User: The surface this binder covers is mostly beta strand, with a loop at its edge. It belongs to an acyl-CoA thioesterase from Eggerthellaceae, shown here as what may be a single domain. The binder is a helical miniprotein of 93 residues.

Target: MEHDAYLETVRSYFADDLFAMKTSGIRIVDAEPGSSVVAVTVDERHHNAKGGVMGGLYLTMADFASAIADWDENEINMTVSSSMQFTDMPRGNELIATCSAKRRGRTMGFYDIDICDSEGRLVAHGSYSLMHRPLPAN

Starting binder: MTPTEEFREFAAAFKAVAEEVARQPGSPGGEEREASVSEIRRHLGVLAVLLEKINSGLLGREELAEKKREFKERLEEQRRDLADLARRAAAAS

Here is the predicted structure of the unmutated complex.
């Protein structure tokens, strides 16, 4: 399958994830089976009371990136475990999540997500496990 | 060569380094190999976003020249790190 066609299919499928795409402003930069890149330009709606980036944005990026990386048109997926480590403060206003599969099996997928700033400096790391279920016949 | 083509070549070069890192023989520093691949993946993520901006016409000539210098330096650094890793793996065999 052609890469650009796959990416457009993923973008079309996930367009209705409104909390990630509309509310949080996260965009899908790239996707392949087992991997994804999502990004967001940080603005004031992402700030906590002290003016820093709210930790929930990192969690939302990792959740979204893992769902995209795990996507299959014949399944639904759901997160069954998640963990995040916040390792540094970002520089600039761009955050980039890169997701890759540790293992992608029939019933479970396991993913690592690095979140970095525009310089590639690691600011958070996520480990996510997703369960696969077949789509309902109707 | 267009800016899009030029930065796609950087991405291909980083991918080649990551593949070579992954092919290095098992060593006492398996964590080092994983960390190196993770760092390269972050560079690839940054390049993906940069290409998005280039394709949207959001970077001027001066910014493109600066990014080119930055990624040349980053790629050289990754190649040096790979050479060091390969040398240590060969010495351990």
């Amino acid at each position: 399958m052609e890469h650009d066609a796959y990416l457009e299919t993923v973008r079309s499928y996930f367009a209705d994830d409104l909390f990630a795409m509309k509310t949080s402003g996260i965009r899908i930069v790239d996707a392949e089976p087992g991997s994804s890149v999502v990004a967001v330009t940080v603005d004031e709606r992402h700030h906590n009371a002290k003016g820093g980036v709210m930790g929930g944005l990192y969690l939302t990026m990792a959740d979204f990136a893992s769902a995209i990386a795990d996507w299959d048109e014949n399944e639904i997926n759901m997160t069954v475990s998640s963990s995040m480590q916040f390792t540094d403060m970002p520089r600039g206003n761009e955050l980039i999540a890169t997701c890759s599969a540790k293992r992608r099996g029939r019933t479970m997928g396991f993913y690592d997500i690095d979140i970095c700033d525009s310089e590639g400096r690691l600011v958070a790391h996520g480990s996510y496990s997703l369960m696969h279920r077949p789509l309902p016949a109707n | 060569m267009t800016p899009t083509e030029e930065f796609r070549e950087f991405a291909a070069a980083f991918k080649a380094v990551a593949e070579e890192v992954a092919r290095q023989p098992g060593s006492p520093g398996g964590e080092e190999r994983e960390a190196s691949v993770s760092e390269i993946r972050r560079h690839l993520g940054v390049l993906a976003v940069l290409l998005e901006k280039i394709n949207s016409g959001l970077l001027g000539r001066e910014e493109l020249a600066e990014k080119k210098r930055e990624f040349k330096e980053r790629l050289e650094e990754q190649r040096r790190d790979l050479a060091d890793l390969a040398r240590r793996a060969a010495a351990a065999s």

What holds them together?

Reply: Every structure and binding effect here is computed from models of the interface, with nothing measured. The binder's second helix lies across the target's strands. Binder V46 and V49 cover a hydrophobic patch around target V29 and I96, with charged side chains on either side.

User: Were the binder to carry E to R at position 52 and R to L at position 74, how would it fare against the starting design?

Reply: Likely far worse. E52, on the second helix, forms a salt bridge with target R27, and R74, on the third, hydrogen-bonds to the backbone of target E119. The variant has no reliable docked structure. Arginine may repel R27, and leucine's side chain cannot hydrogen-bond, but the two effects are not separated here.

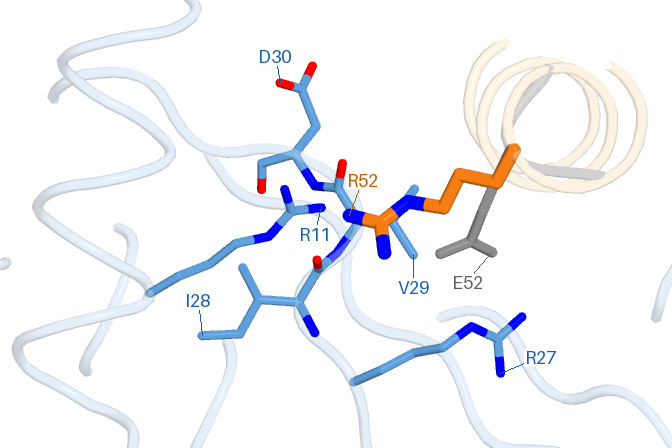
E to R at position 52, overlaid on the earlier design's pose near target R27 and V29, with the old side chain gray, the new one orange and target residues blue. Throughout, dashed lines are the polar contacts of just the one model drawn; the description keeps to bonds found in a majority of the models.

User: Does V to W at position 46 make a better binder?

Reply: No, it is predicted to be poorer. Valine rests against target I96 and S118, whereas tryptophan lies against G120 in the loop. Binder R42 loses its salt bridge to target D114 and its hydrogen bond to G120, though binder S38 and R41 find new contacts. The large ring probably fits poorly in valine's place.

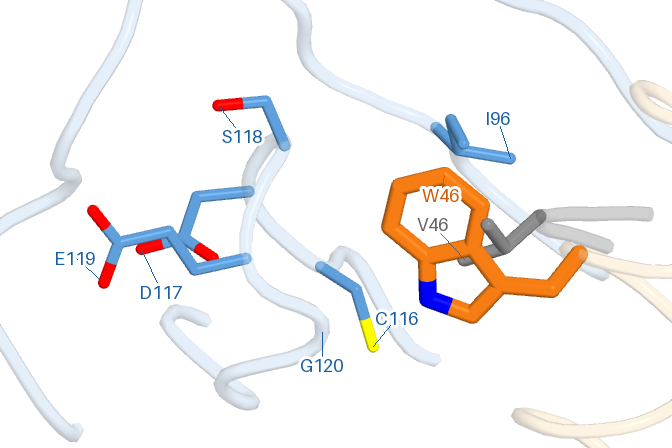
V to W at position 46, near target I96, S118 and G120.

User: Tell me if V to L at position 49 with K to M at position 53 compromises binding.

Reply: Yes, predicted binding suffers badly. On the second helix, V49 touches target V29, E94 and I96, while leucine keeps only I96. K53 grazes target E94, and methionine makes no lasting contact. Binder V46 also leaves I96. A looser hydrophobic fit or the loss of a positive charge near E94 could each contribute.

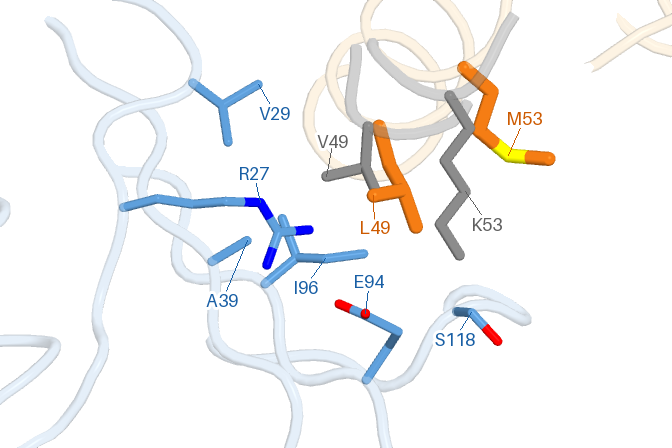
V to L at position 49 and K to M at position 53, near target V29, E94 and I96.

User: How would R to H at position 42 fare?

Reply: Likely far worse than the starting design, which is still the best design so far. Arginine lies against target C116 and L122, pairs with D114 and hydrogen-bonds to the G120 backbone. Histidine keeps the packing and hydrogen-bonds to D114, but loses the salt bridge and the G120 link. Its short, rigid side chain may suit this spot poorly.

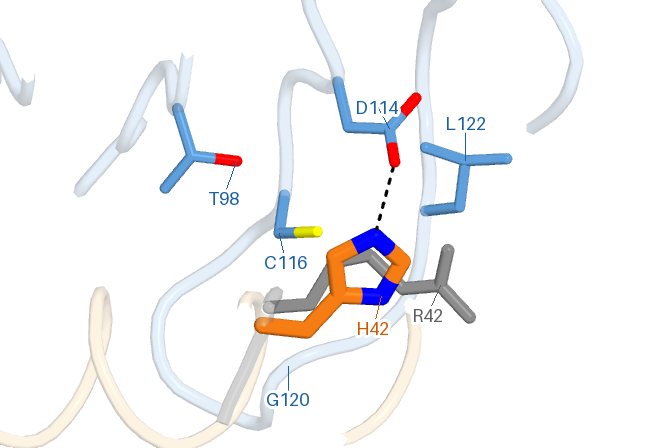
R to H at position 42, near target D114, C116, G120 and L122.

User: Is the variant with G to N at position 45 a better binder?

Reply: No, the prediction is poorer. This second-helix glycine sits just above target V37, I96 and T98. Asparagine touches V37 and hydrogen-bonds to T98, and binder K53 gains a salt bridge to target E94. However, binder R41, R42 and E52 lose packing against target S100, D114 and R27, respectively. The added side chain may stop the helix from lying close.

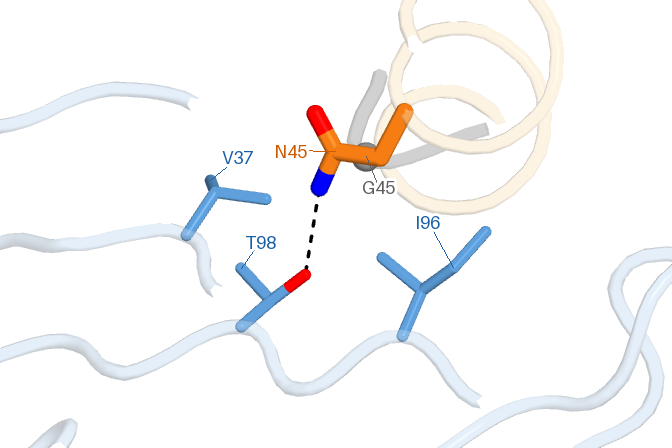
G to N at position 45, near target V37, I96 and T98.

User: Does A to M at position 48 compromise binding?

Reply: No, predicted binding is about unchanged. Alanine only brushes target V29, while methionine reaches from the second helix to D30 and V37. There seems to be room for a flexible side chain, but filling it brings no clear benefit, so alanine stays.

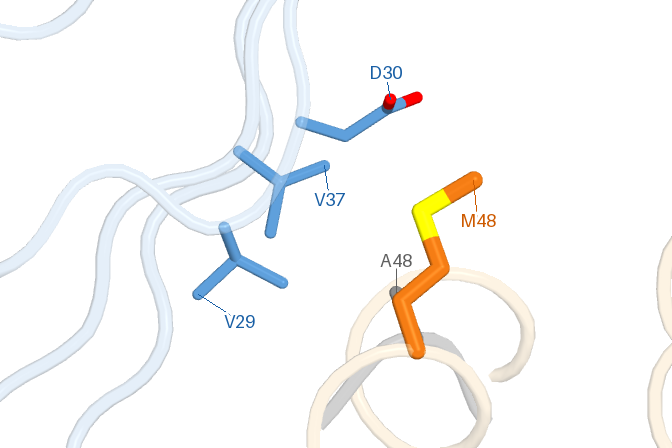
A to M at position 48, near target V29, D30 and V37.

User: Were the binder to carry R to Q at position 42, how would it compare?

Reply: Likely on par with the best design so far. Glutamine stays against target C116 and L122 but gives up D114 and G120. Meanwhile, binder S38 hydrogen-bonds to D114 and binder R41 pairs with target D112, which may compensate. The salt bridge from position 42 therefore looks dispensable, and its loss alone cannot explain the histidine result. Arginine is kept.

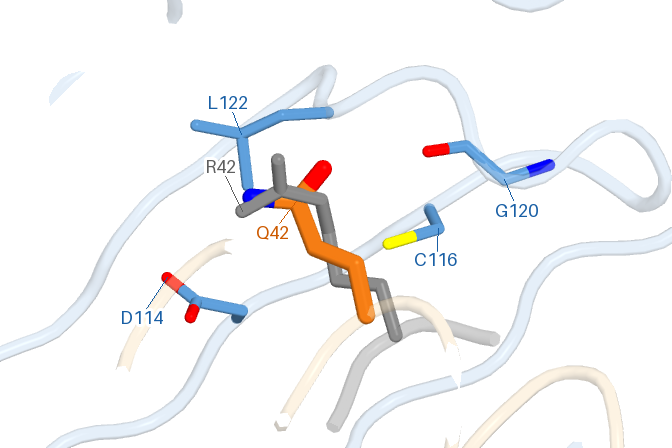
R to Q at position 42, near target D114, C116, G120 and L122.

User: Does E to K at position 52 give a better binder?

Reply: No, it is predicted to be far poorer. Glutamate's salt bridge with target R27 is gone, and the model cannot place the binder with confidence. This time the swap stands alone. Both positive replacements point to the same inference, that R27 favors an acidic partner and repels a basic one.

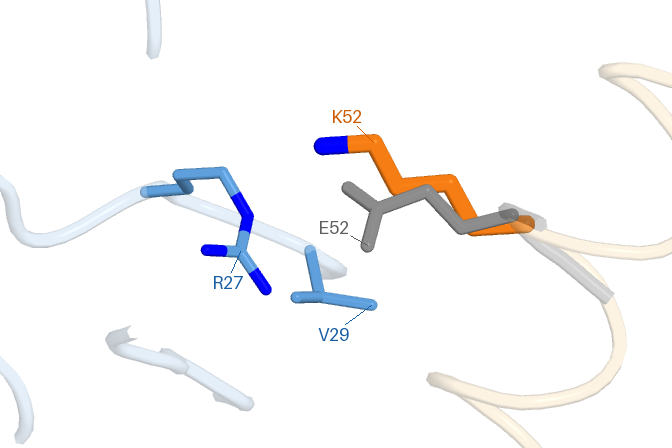
E to K at position 52, near target R27 and V29.

User: Tell me whether R to K at position 42 harms binding.

Reply: Yes, the predicted loss is large. Lysine still touches target D114 and C116, but lacks arginine's salt bridge, G120 hydrogen bond and contact with L122. Keeping the positive charge is evidently not enough. Since glutamine is tolerated without those polar links, the contacts do not fully explain this position.

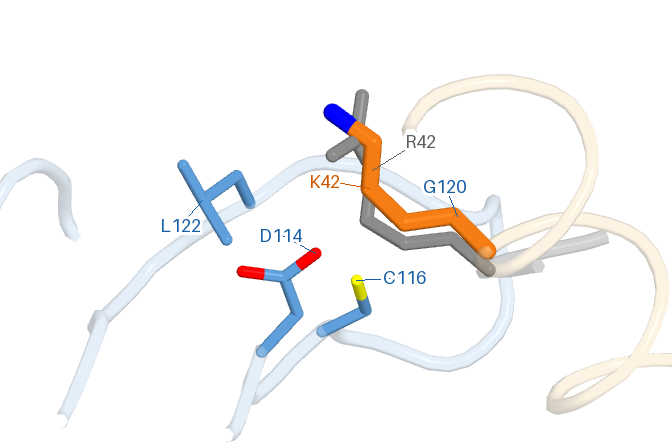
R to K at position 42, near target D114, C116, G120 and L122.

User: How would the binder fare with E to R at position 39 and K to Q at position 72?

Reply: Likely better, making this the best design so far, and both swaps carry forward. Neither position, on the second and third helices respectively, holds a steady target contact before or after. Elsewhere, binder S38 hydrogen-bonds to target D114 and binder R41 moves toward T98 and D112, while binder R42 loses its salt bridge. Similar shifts occur in poorer variants, so they do not explain the gain. A more positive binder may suit this acidic surface, but neither swap can be credited alone.

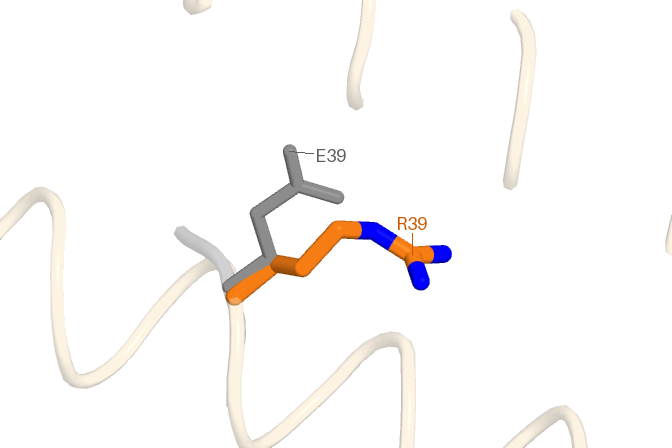
E to R at position 39, with no target residue close enough to draw.

User: Is that design a better binder with R to Q at position 41?

Reply: No, it is expected to be poorer. Here R41, on the second helix, lies against target T98, hydrogen-bonds to S100 and forms salt bridges with D112 and D114. Glutamine merely skims T98. Binder R42 regains its bridge to D114, but that apparently cannot replace a long, positive side chain at 41.

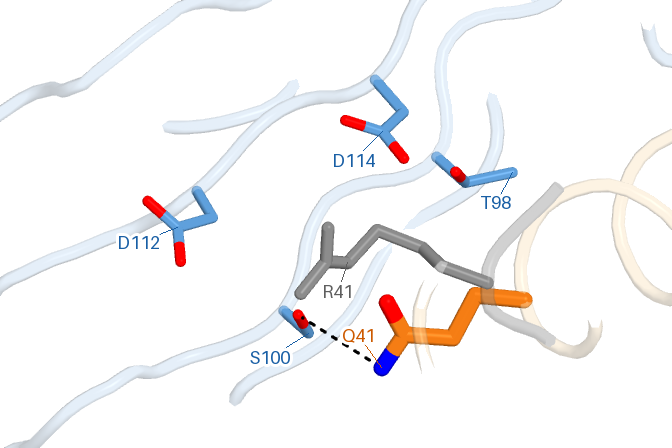
R to Q at position 41, near target T98, S100, D112 and D114.

User: Does A to K at position 11 compromise binding?

Reply: It doesn't; it strengthens predicted binding. Alanine, on the first helix, has no steady contact with the target. Lysine reaches target D30 and E32 and forms salt bridges with both, which probably accounts for the gain. K11 joins the best design so far.

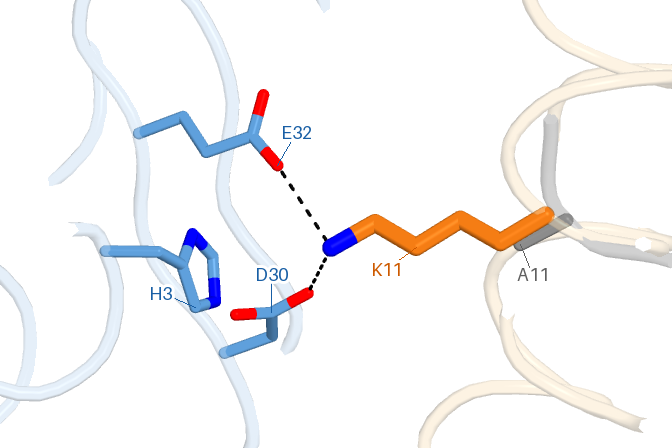
A to K at position 11, near target D30 and E32.

User: Were this design to carry V to L at position 49 by itself, how would it do?

Reply: Likely worse. Valine now covers target V29 and I96, whereas leucine touches E94 and I96. Binder R74 also loses its hydrogen bond to the backbone of target E119. Both variants with leucine lose V29, suggesting that the more compact valine fits this patch better.

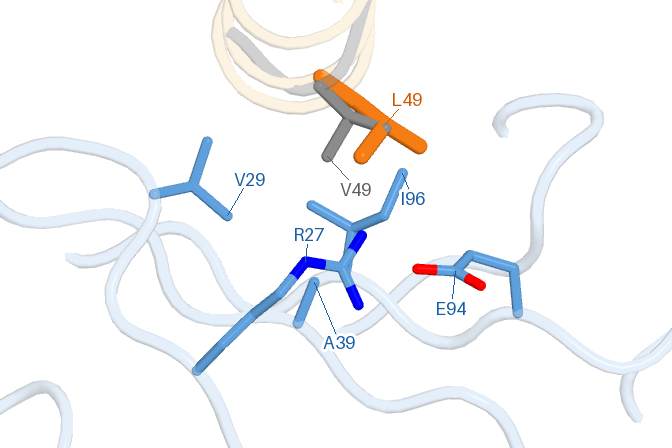
V to L at position 49, near target V29, E94 and I96.

User: Do R to E at position 8 and K to Q at position 15 make a better binder?

Reply: No, a far poorer one is predicted. On the first helix, R8 lightly touches target D4 and K15 forms a salt bridge with target E32. Neither replacement keeps a steady contact, and binder K11 loses its own bridge to E32. Making this helix more negative probably works against the acidic patch it faces, though each swap's share is unknown.

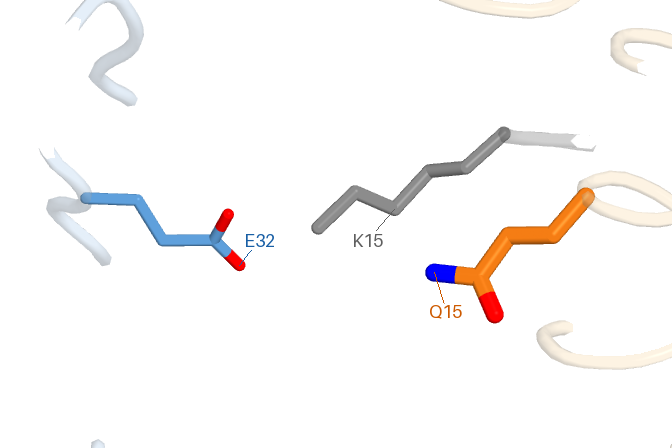
K to Q at position 15, near target E32.

User: Tell me if Q to N at position 24 weakens binding.

Reply: It doesn't; predicted binding improves, and this variant becomes the best design so far. Position 24 lies in a binder loop, where neither amide makes a steady target contact. Binder R41 returns to packing on target S100, R42 to its bridge with target D114, and V46 to target I96, while binder S38 leaves D114 and R41 leaves T98 and D112. The preceding variant shows much the same shift, so these contacts leave the gain unexplained.

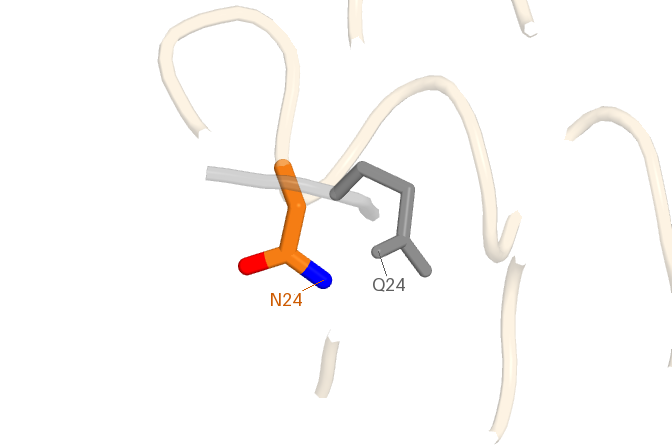
Q to N at position 24, with no target residue near enough to show.

User: How would R to M at position 8 fare?

Reply: Likely on par, so arginine stays. In this design R8 forms a salt bridge with target D4. Methionine instead rests against target H3, while binder K11 and E52 gain packing on target E32 and V29, respectively. Position 8 seems able to do without a positive charge.

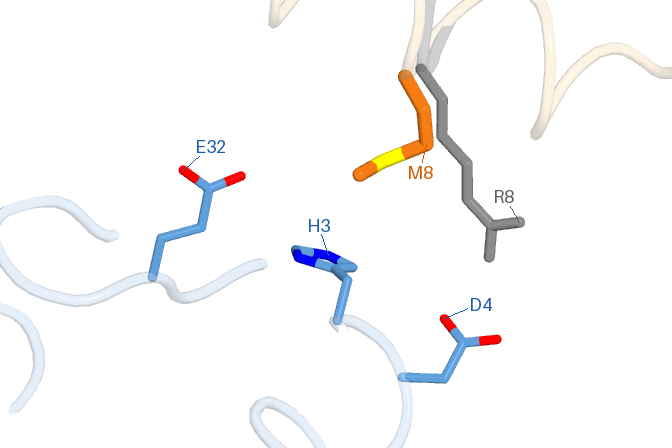
R to M at position 8, near target H3 and D4.

User: Which design is best overall, and what does this target want from a binder?

Reply: The best carries A to K at position 11, Q to N at position 24, E to R at position 39 and K to Q at position 72. It is predicted to bind far better than the starting design, with a confidently modelled interface.

Final binder: MTPTEEFREFKAAFKAVAEEVARNPGSPGGEEREASVSRIRRHLGVLAVLLEKINSGLLGREELAEKKREFQERLEEQRRDLADLARRAAAAS

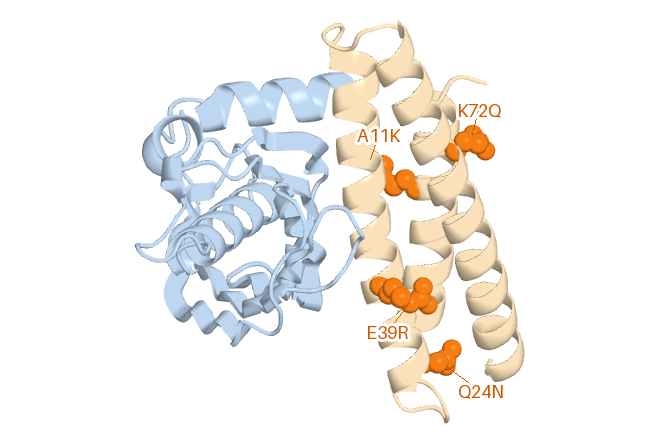
The final complex, with the target pale blue, the binder pale orange and the side chains that differ from the start as orange spheres.

The predictions favor a close-lying second helix with small residues at its center: glycine at binder position 45 and valines at 46 and 49, over the target patch around V29 and I96. Around that center, they favor complementary charges, with glutamate at 52 facing target R27, arginine at 41 near target S100, D112 and D114, and lysine at 11 facing target D30 and E32. Binder K15, K53 and R74 also pair with target acids, though their individual value is untested.

Position 42, against target C116 and L122, accepts arginine or glutamine, and positions 8 and 48 tolerate methionine. The predictions disfavor histidine or lysine at 42, a positive charge at 52, a more negative first helix, and extra bulk at 45, 46 or 49.